# Side-chain swaps in a nanobody against UMP-CMP kinase

An arginine on a helix of the target, UMP-CMP kinase from Caligidae, meets two aspartates and a tyrosine of the starting nanobody. All structures and binding effects here are computed predictions, not experimental findings.

Target sequence: MTEYDVIFVLGAPGAGKGTQSQKIVEKYGFVHLSAGELLREEENNEGSEHCALIKHHMVSGTIVPAMITCALLKKAMLASKTIKRFLIDGFPRNQDNVDAWESSVAPLVNFKYVLFFECEKETSIQRCLSRGASGSGRSDDNAETLERRYVTYINSTKPIIDAYSSMGKVRRVDAPRDVDSVFSDVQKLMESTFEFSKS

Starting nanobody: EVQLVESGGGLVQAGGSLRLSCAASGFTFSDWDMDWYRQAPGKQRVVVASIASSGNTNYSNSVKGRFTISRDNAKNTVYLQMNSLKPEDTAVYYCAAYQEGGVDDKPTTYWGQGTQVTVSS

A model of the two together, with the target as the first chain:
Amino acid sequence: MTEYDVIFVLGAPGAGKGTQSQKIVEKYGFVHLSAGELLREEENNEGSEHCALIKHHMVSGTIVPAMITCALLKKAMLASKTIKRFLIDGFPRNQDNVDAWESSVAPLVNFKYVLFFECEKETSIQRCLSRGASGSGRSDDNAETLERRYVTYINSTKPIIDAYSSMGKVRRVDAPRDVDSVFSDVQKLMESTFEFSKS
Amino acid sequence: EVQLVESGGGLVQAGGSLRLSCAASGFTFSDWDMDWYRQAPGKQRVVVASIASSGNTNYSNSVKGRFTISRDNAKNTVYLQMNSLKPEDTAVYYCAAYQEGGVDDKPTTYWGQGTQVTVSS
């Protein structure tokens, strides 16, 4: 009974999900929703009931309540007048996100699956290090930081992906290949999931 | 005002056990991931065990099966039980509080002062 089609886009650091999401948008016309961008926009919206709370959490480095993130995602989907197919990027990242989604947004949408860009740990870290070839020796750009970000992915996000996989709701893409080869697989998945007009 | 105070380090013979504790204050402990890192002389500091706010744990391959991380949110304390210790485990062990920073990907880490663990052969 819902008109909103949703795909979550997830993957390890360095898996290339951002590049692939952009290609999906360009070829198939999905609306791309970044949870992080929505929160930053709301942080700067002085008229928002959430503005002060969002600013507090972002300054202190603490987690914004998942219900706020879900409210912003819902608002963005409802604001889309013609396009009803959405890629949601950077969400869900933990169980609190899933719980909030299930209690607020999930009844309003047709959730298709998680589009999961799969990459082994060592490859993921090496691609991040290579991509940042201009690394200055700062602690932010080193192996310690990348290792720790991968730990968060394993502890918080990967279990979510595994839970969706047990329900048949994950579509895996082998990410450590060139962009066009990865997108070829993505196209096959999109075209098996949705009908796209030829006219 | 954030404080992480490690205790329980010391000298132990190979094959022995130690339990490290880290008492935390100055932040909402239950919202944060808690880590143990170690730094051997002349080596890069590396994460060896982590426990998420959800309770999910992760271990480096070098300690998996021998070390156990746990947390007590009522006491704002994280523990590292280290069994079957090897000379290679000799290092300064650091407690850390970690948060990925929500959806803006700006992680924050608070560090303890470290506690020395020395494993003799």

That arginine is target R148. Numbering runs sequentially along each chain, with no antibody scheme. Each mutant carries one swap in the working design, the best nanobody so far.

## D35→P

D35 in CDR1 lies against target R148 and forms a salt bridge with it. Would a proline mutant bind better or worse than the starting design?

Far worse, by prediction, with no reliable placement on the target. Proline removes the charge and may also distort the strand.

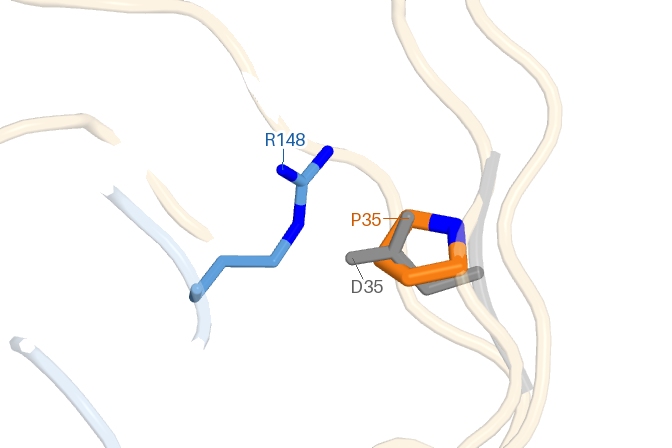
D35→P overlaid on the earlier pose beside target R148, with the old side chain gray, the new one orange and the target blue. Only one of the repeated predictions is pictured each time, with dashes for its possible hydrogen bonds; a bond that most other predictions lack is treated as absent in the text.

## E100→I

E100 in CDR3 pairs with the charge of target R149 and rests against T152. Might an isoleucine mutant bind more poorly?

Yes, far poorer binding is expected, and the complex is uncertain. A branched hydrocarbon probably suits these polar surroundings badly.

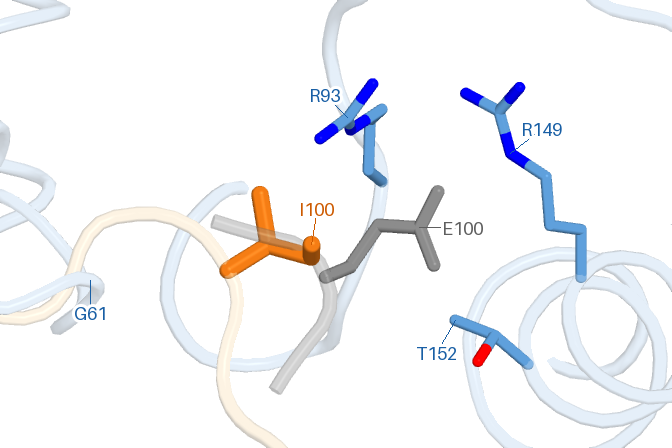
E100→I overlaid on the earlier pose, with target G61, R93, R149 and T152.

## Q99→N

Q99 in CDR3 grazes the target loop of G61, T62 and I63. Would asparagine hurt the nanobody's grip?

Yes, it should weaken binding, and no dependable pose emerges. The shorter amide may reach that loop less easily.

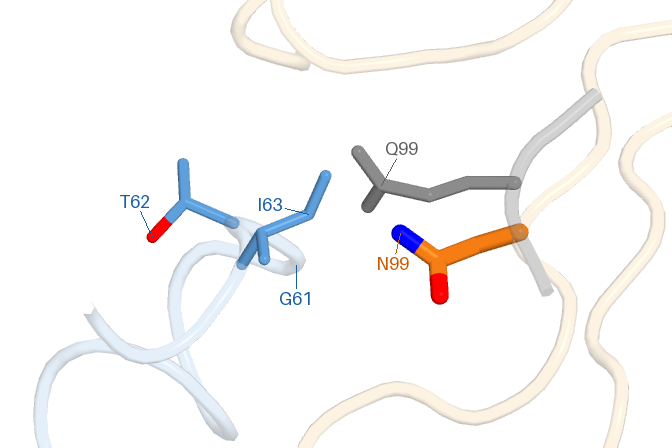
Q99→N with target G61, T62 and I63.

## D105→Y

D105 in CDR3 forms a salt bridge with target R149. Is tyrosine an improvement or a regression in binding?

A predicted improvement, and the working design takes it on. Y105 gives up the bridge and leans against target R93, whose flat guanidinium group may favor an aromatic neighbor.

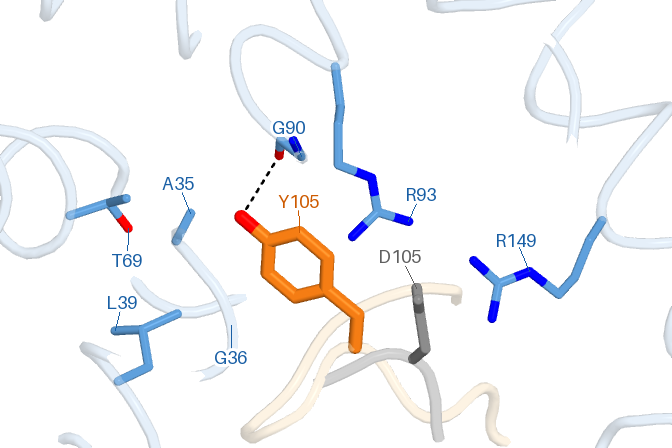
D105→Y with target residues including G36, L39, R93 and R149.

## Q99→S

Nanobody Q99 now rests against target T62 and I63 and hydrogen-bonds to the T62 backbone. Does serine cost anything in binding?

Yes, predicted binding falls. S99 keeps only the I63 contact, and nanobody S50 loses a hydrogen bond to target R148. As with asparagine, shorter reach is a plausible cause.

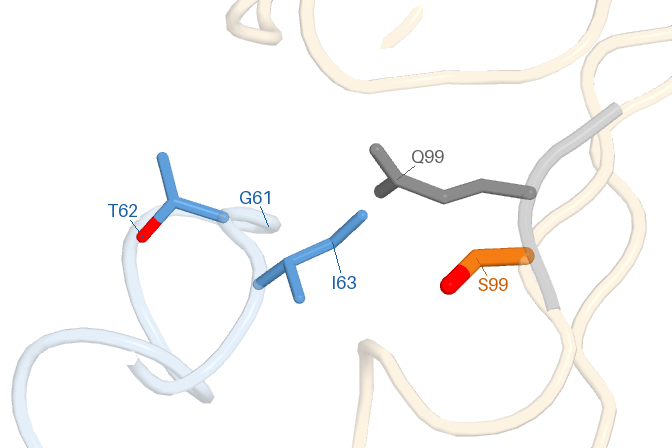
Q99→S with target G61, T62 and I63.

## W32→I

W32 in CDR1 only brushes target G61. Is it correct to say that an isoleucine mutant outperforms the working design?

No, it is predicted to underperform badly, with no trustworthy pose. So faint a contact does not explain so large a loss.

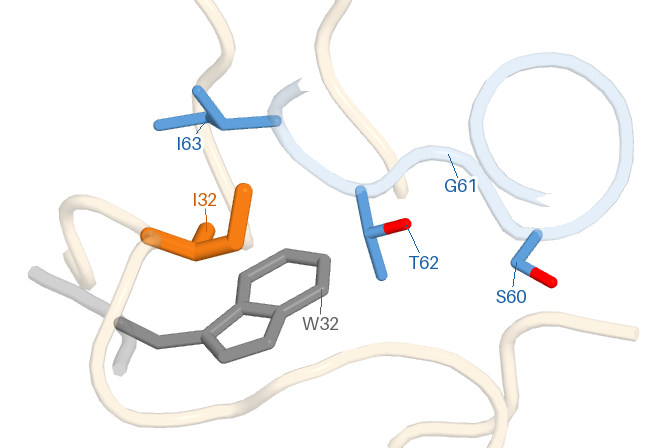
W32→I with target S60, G61, T62 and I63.

## Y98→F

Y98 in CDR3 lies against target R148. Would a phenylalanine mutant bind better or worse than the working design?

Far worse in the model, which cannot place it reliably. Only the hydroxyl is removed, suggesting that this group matters, although the contacts reveal no hydrogen bond from it to the target.

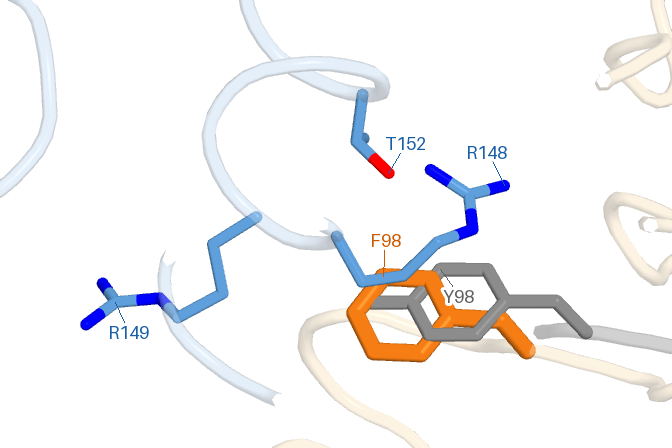
Y98→F with target R148, R149 and T152.

## Y98→Q

This swap puts a flexible amide where the nanobody's ring meets target R148. Might the mutant bind more poorly?

Yes, much poorer binding is expected, and its placement is unresolved. Polarity alone apparently cannot replace a broad ring beside the arginine.

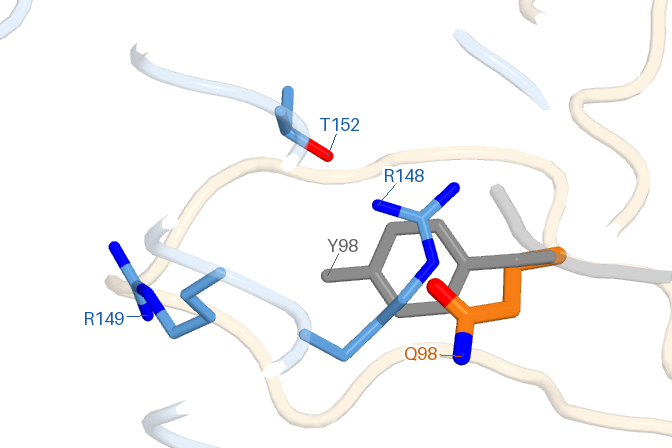
Y98→Q overlaid on the earlier pose, with target R148, R149 and T152.

## Y98→S

Serine replaces the same tyrosine beside target R148 with a short, hydroxyl-bearing side chain. Would it hurt the grip?

Yes, it should weaken binding sharply, leaving no credible pose. Together, these swaps suggest that the position needs both the ring and the hydroxyl at its tip.

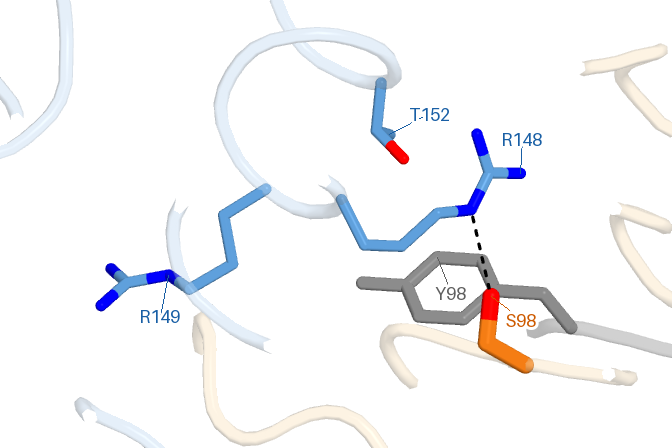
Y98→S with target R148, R149 and T152.

## S50→N

S50 in CDR2 hydrogen-bonds to target R148 in the working design. Is asparagine an improvement or a regression?

A large predicted regression, with contacts too uncertain to read. Asparagine can also form hydrogen bonds, so its extra bulk may be the trouble.

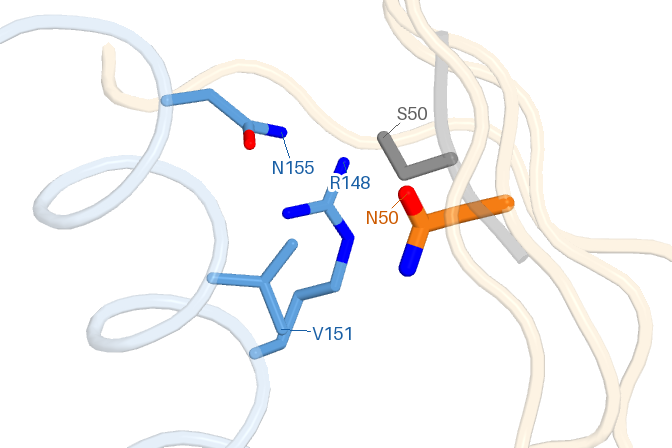
S50→N with target R148, V151 and N155.

## W32→Q

Here a polar amide replaces the CDR1 tryptophan that skims target G61. Does that cost anything in binding?

Yes, a heavy loss is predicted, without a settled pose. Since isoleucine fares similarly, the large ring may support the nanobody's own loops.

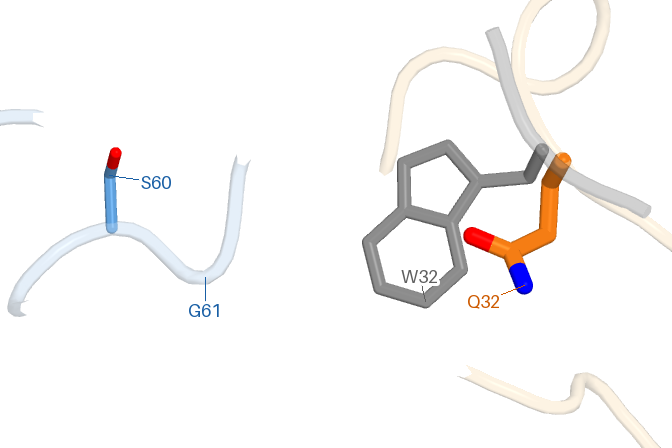
W32→Q with target S60 and G61.

## G101→R

G101 in CDR3 makes slight contact with target I63. Is it correct to say that an arginine mutant outperforms the working design?

Yes, it is predicted to bind better and is carried forward. R101 hydrogen-bonds to the backbone of target M58, while nanobody E100 loses its salt bridge to target R149. The long side chain probably helps by reaching backbone that glycine cannot.

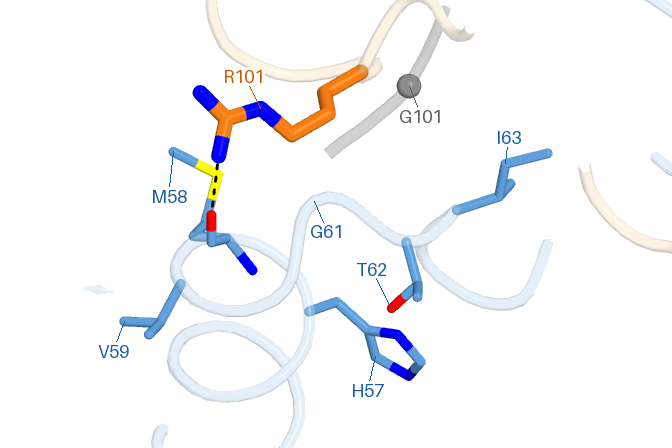
G101→R with target residues including M58, G61 and I63.

## E100→W

Nanobody E100 now forms a salt bridge with target R93, and both touches and hydrogen-bonds to T152. Would a tryptophan mutant bind better or worse?

Far worse, the prediction says, with no convincing arrangement of the complex. As with isoleucine, hydrophobic bulk seems unwelcome at this polar spot.

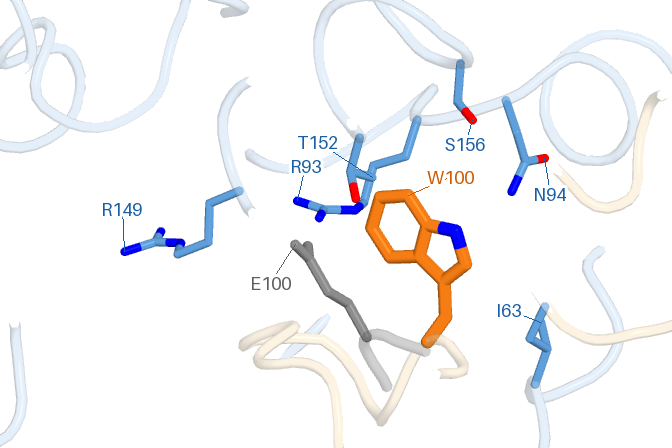
E100→W overlaid on the earlier pose, with target residues including R93, R149 and T152.

## N58→Y

N58 in CDR2 sits against target V151. Might a tyrosine mutant bind more poorly?

No, it should bind better, and it becomes the working design. Y58 covers target V151 and I154 and hydrogen-bonds to K121, though nanobody S50 loses its bond to target R148. The ring likely suits the hydrophobic helix patch while its hydroxyl reaches the lysine.

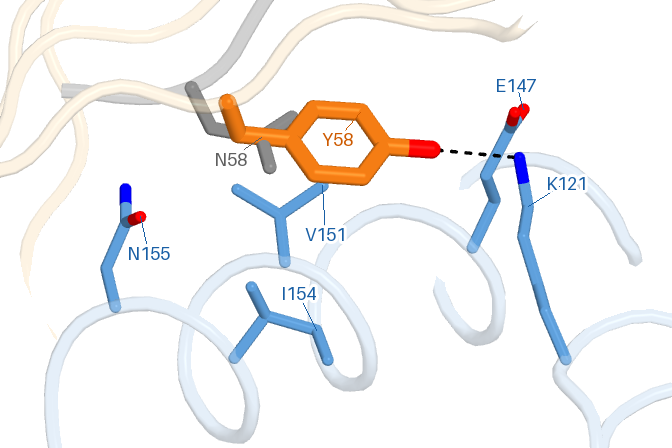
N58→Y with target K121, E147, V151, I154 and N155.

## E100→N

Nanobody E100 still has its salt bridge to target R93. Would asparagine hurt the grip?

No, predicted binding holds steady, and the working design keeps glutamate. N100 merely grazes target T152, so the charge looks dispensable at this stage, provided the side chain stays polar and modest in size.

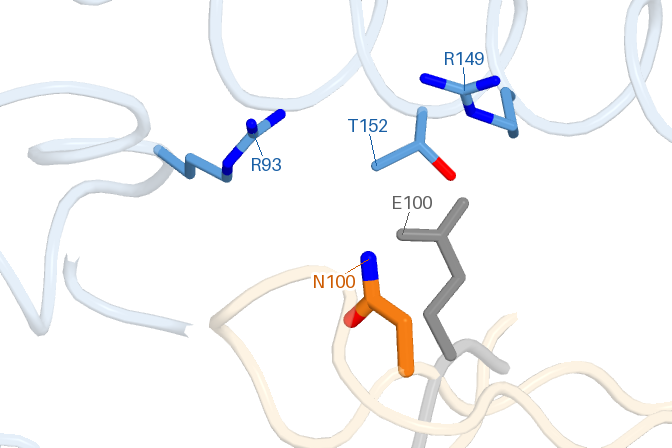
E100→N with target R93, R149 and T152.

## D35→S

Nanobody D35 remains nestled against target R148 in a salt bridge. Is serine an improvement or a regression?

A severe computed regression, with no reliable docking. Serine lacks proline's backbone constraints, so the missing negative charge is the likeliest cause common to both.

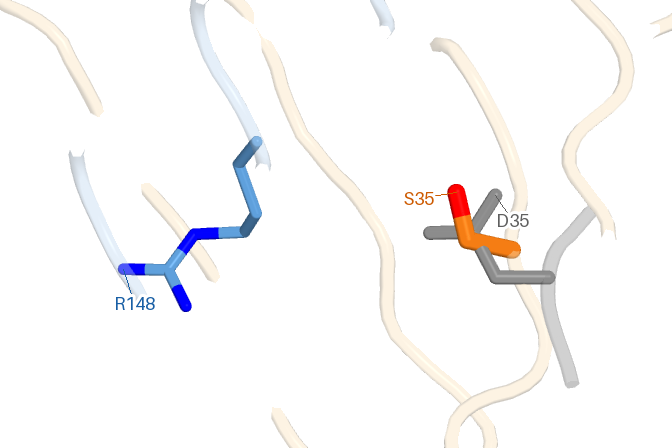
D35→S with target R148.

## V103→D

V103 in CDR3 makes a hydrophobic contact with target L39. Does aspartate cost anything in binding?

No cost is predicted, but no gain either, so valine stays. The nanobody shifts, and D103 forms salt bridges with target K17 and R149. Its neighbor D104 meets target G36 and R40 and hydrogen-bonds to the E37 backbone. Meanwhile, nanobody Y58 leaves target I154, and nanobody E100 loses target R93. The gains and losses appear to cancel.

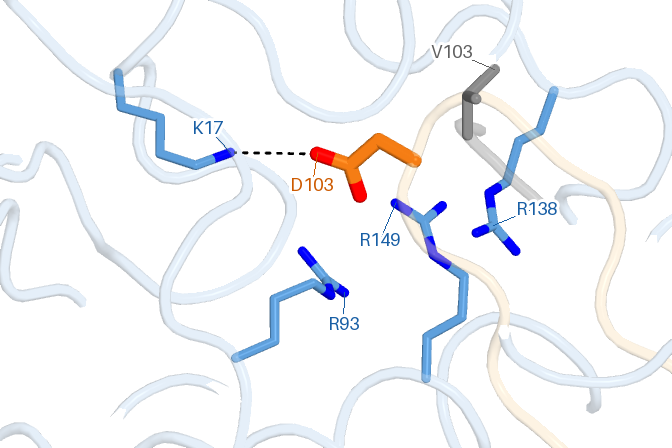
V103→D with the earlier nanobody overlaid on the new pose, beside target K17, R93, R138 and R149.

## D105→Y, G101→R and N58→Y together

The best design overall carries these three swaps. It is predicted to bind far better than the start, with moderate confidence in its interface.

Final nanobody: EVQLVESGGGLVQAGGSLRLSCAASGFTFSDWDMDWYRQAPGKQRVVVASIASSGNTYYSNSVKGRFTISRDNAKNTVYLQMNSLKPEDTAVYYCAAYQERGVDYKPTTYWGQGTQVTVSS

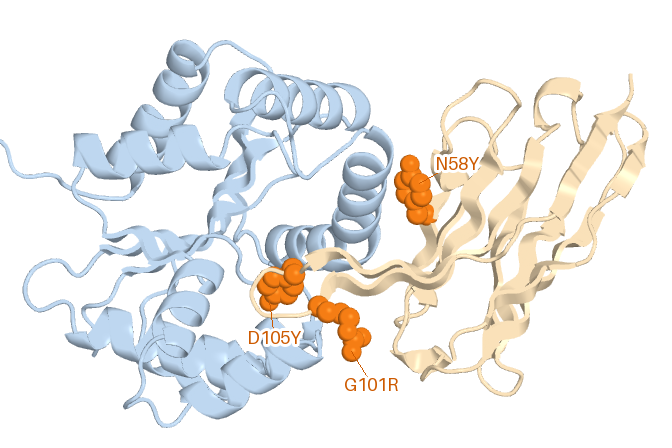
The final complex, with the target pale blue, the nanobody pale orange and the side chains that differ from the start as orange spheres.

## What the target wants

The predictions favor surrounding target R148 with acid and ring: nanobody D33 and D35 supply salt bridges, and Y98 appears to need its whole phenol group. Framework residues Y37, R45 and W111 meet target E144, and CDR2 residues A52 and N56 meet target N155, though no swap tests these or D33.

Around that core, the models prefer tyrosine at nanobody position 58 for target V151, I154 and K121, glutamine's reach at 99, and arginine at 101, which finally rests against target G61. They also favor tyrosine at 105 and tryptophan at 32, although neither shows a clear target contact in the final model. Position 100 accepts glutamate or asparagine, and 103 accepts valine or, with a shifted pose, aspartate.

The predictions argue against removing the nanobody's charge at 35, altering Y98, replacing the ring at 32, shortening Q99, enlarging S50 or placing hydrophobic bulk at 100.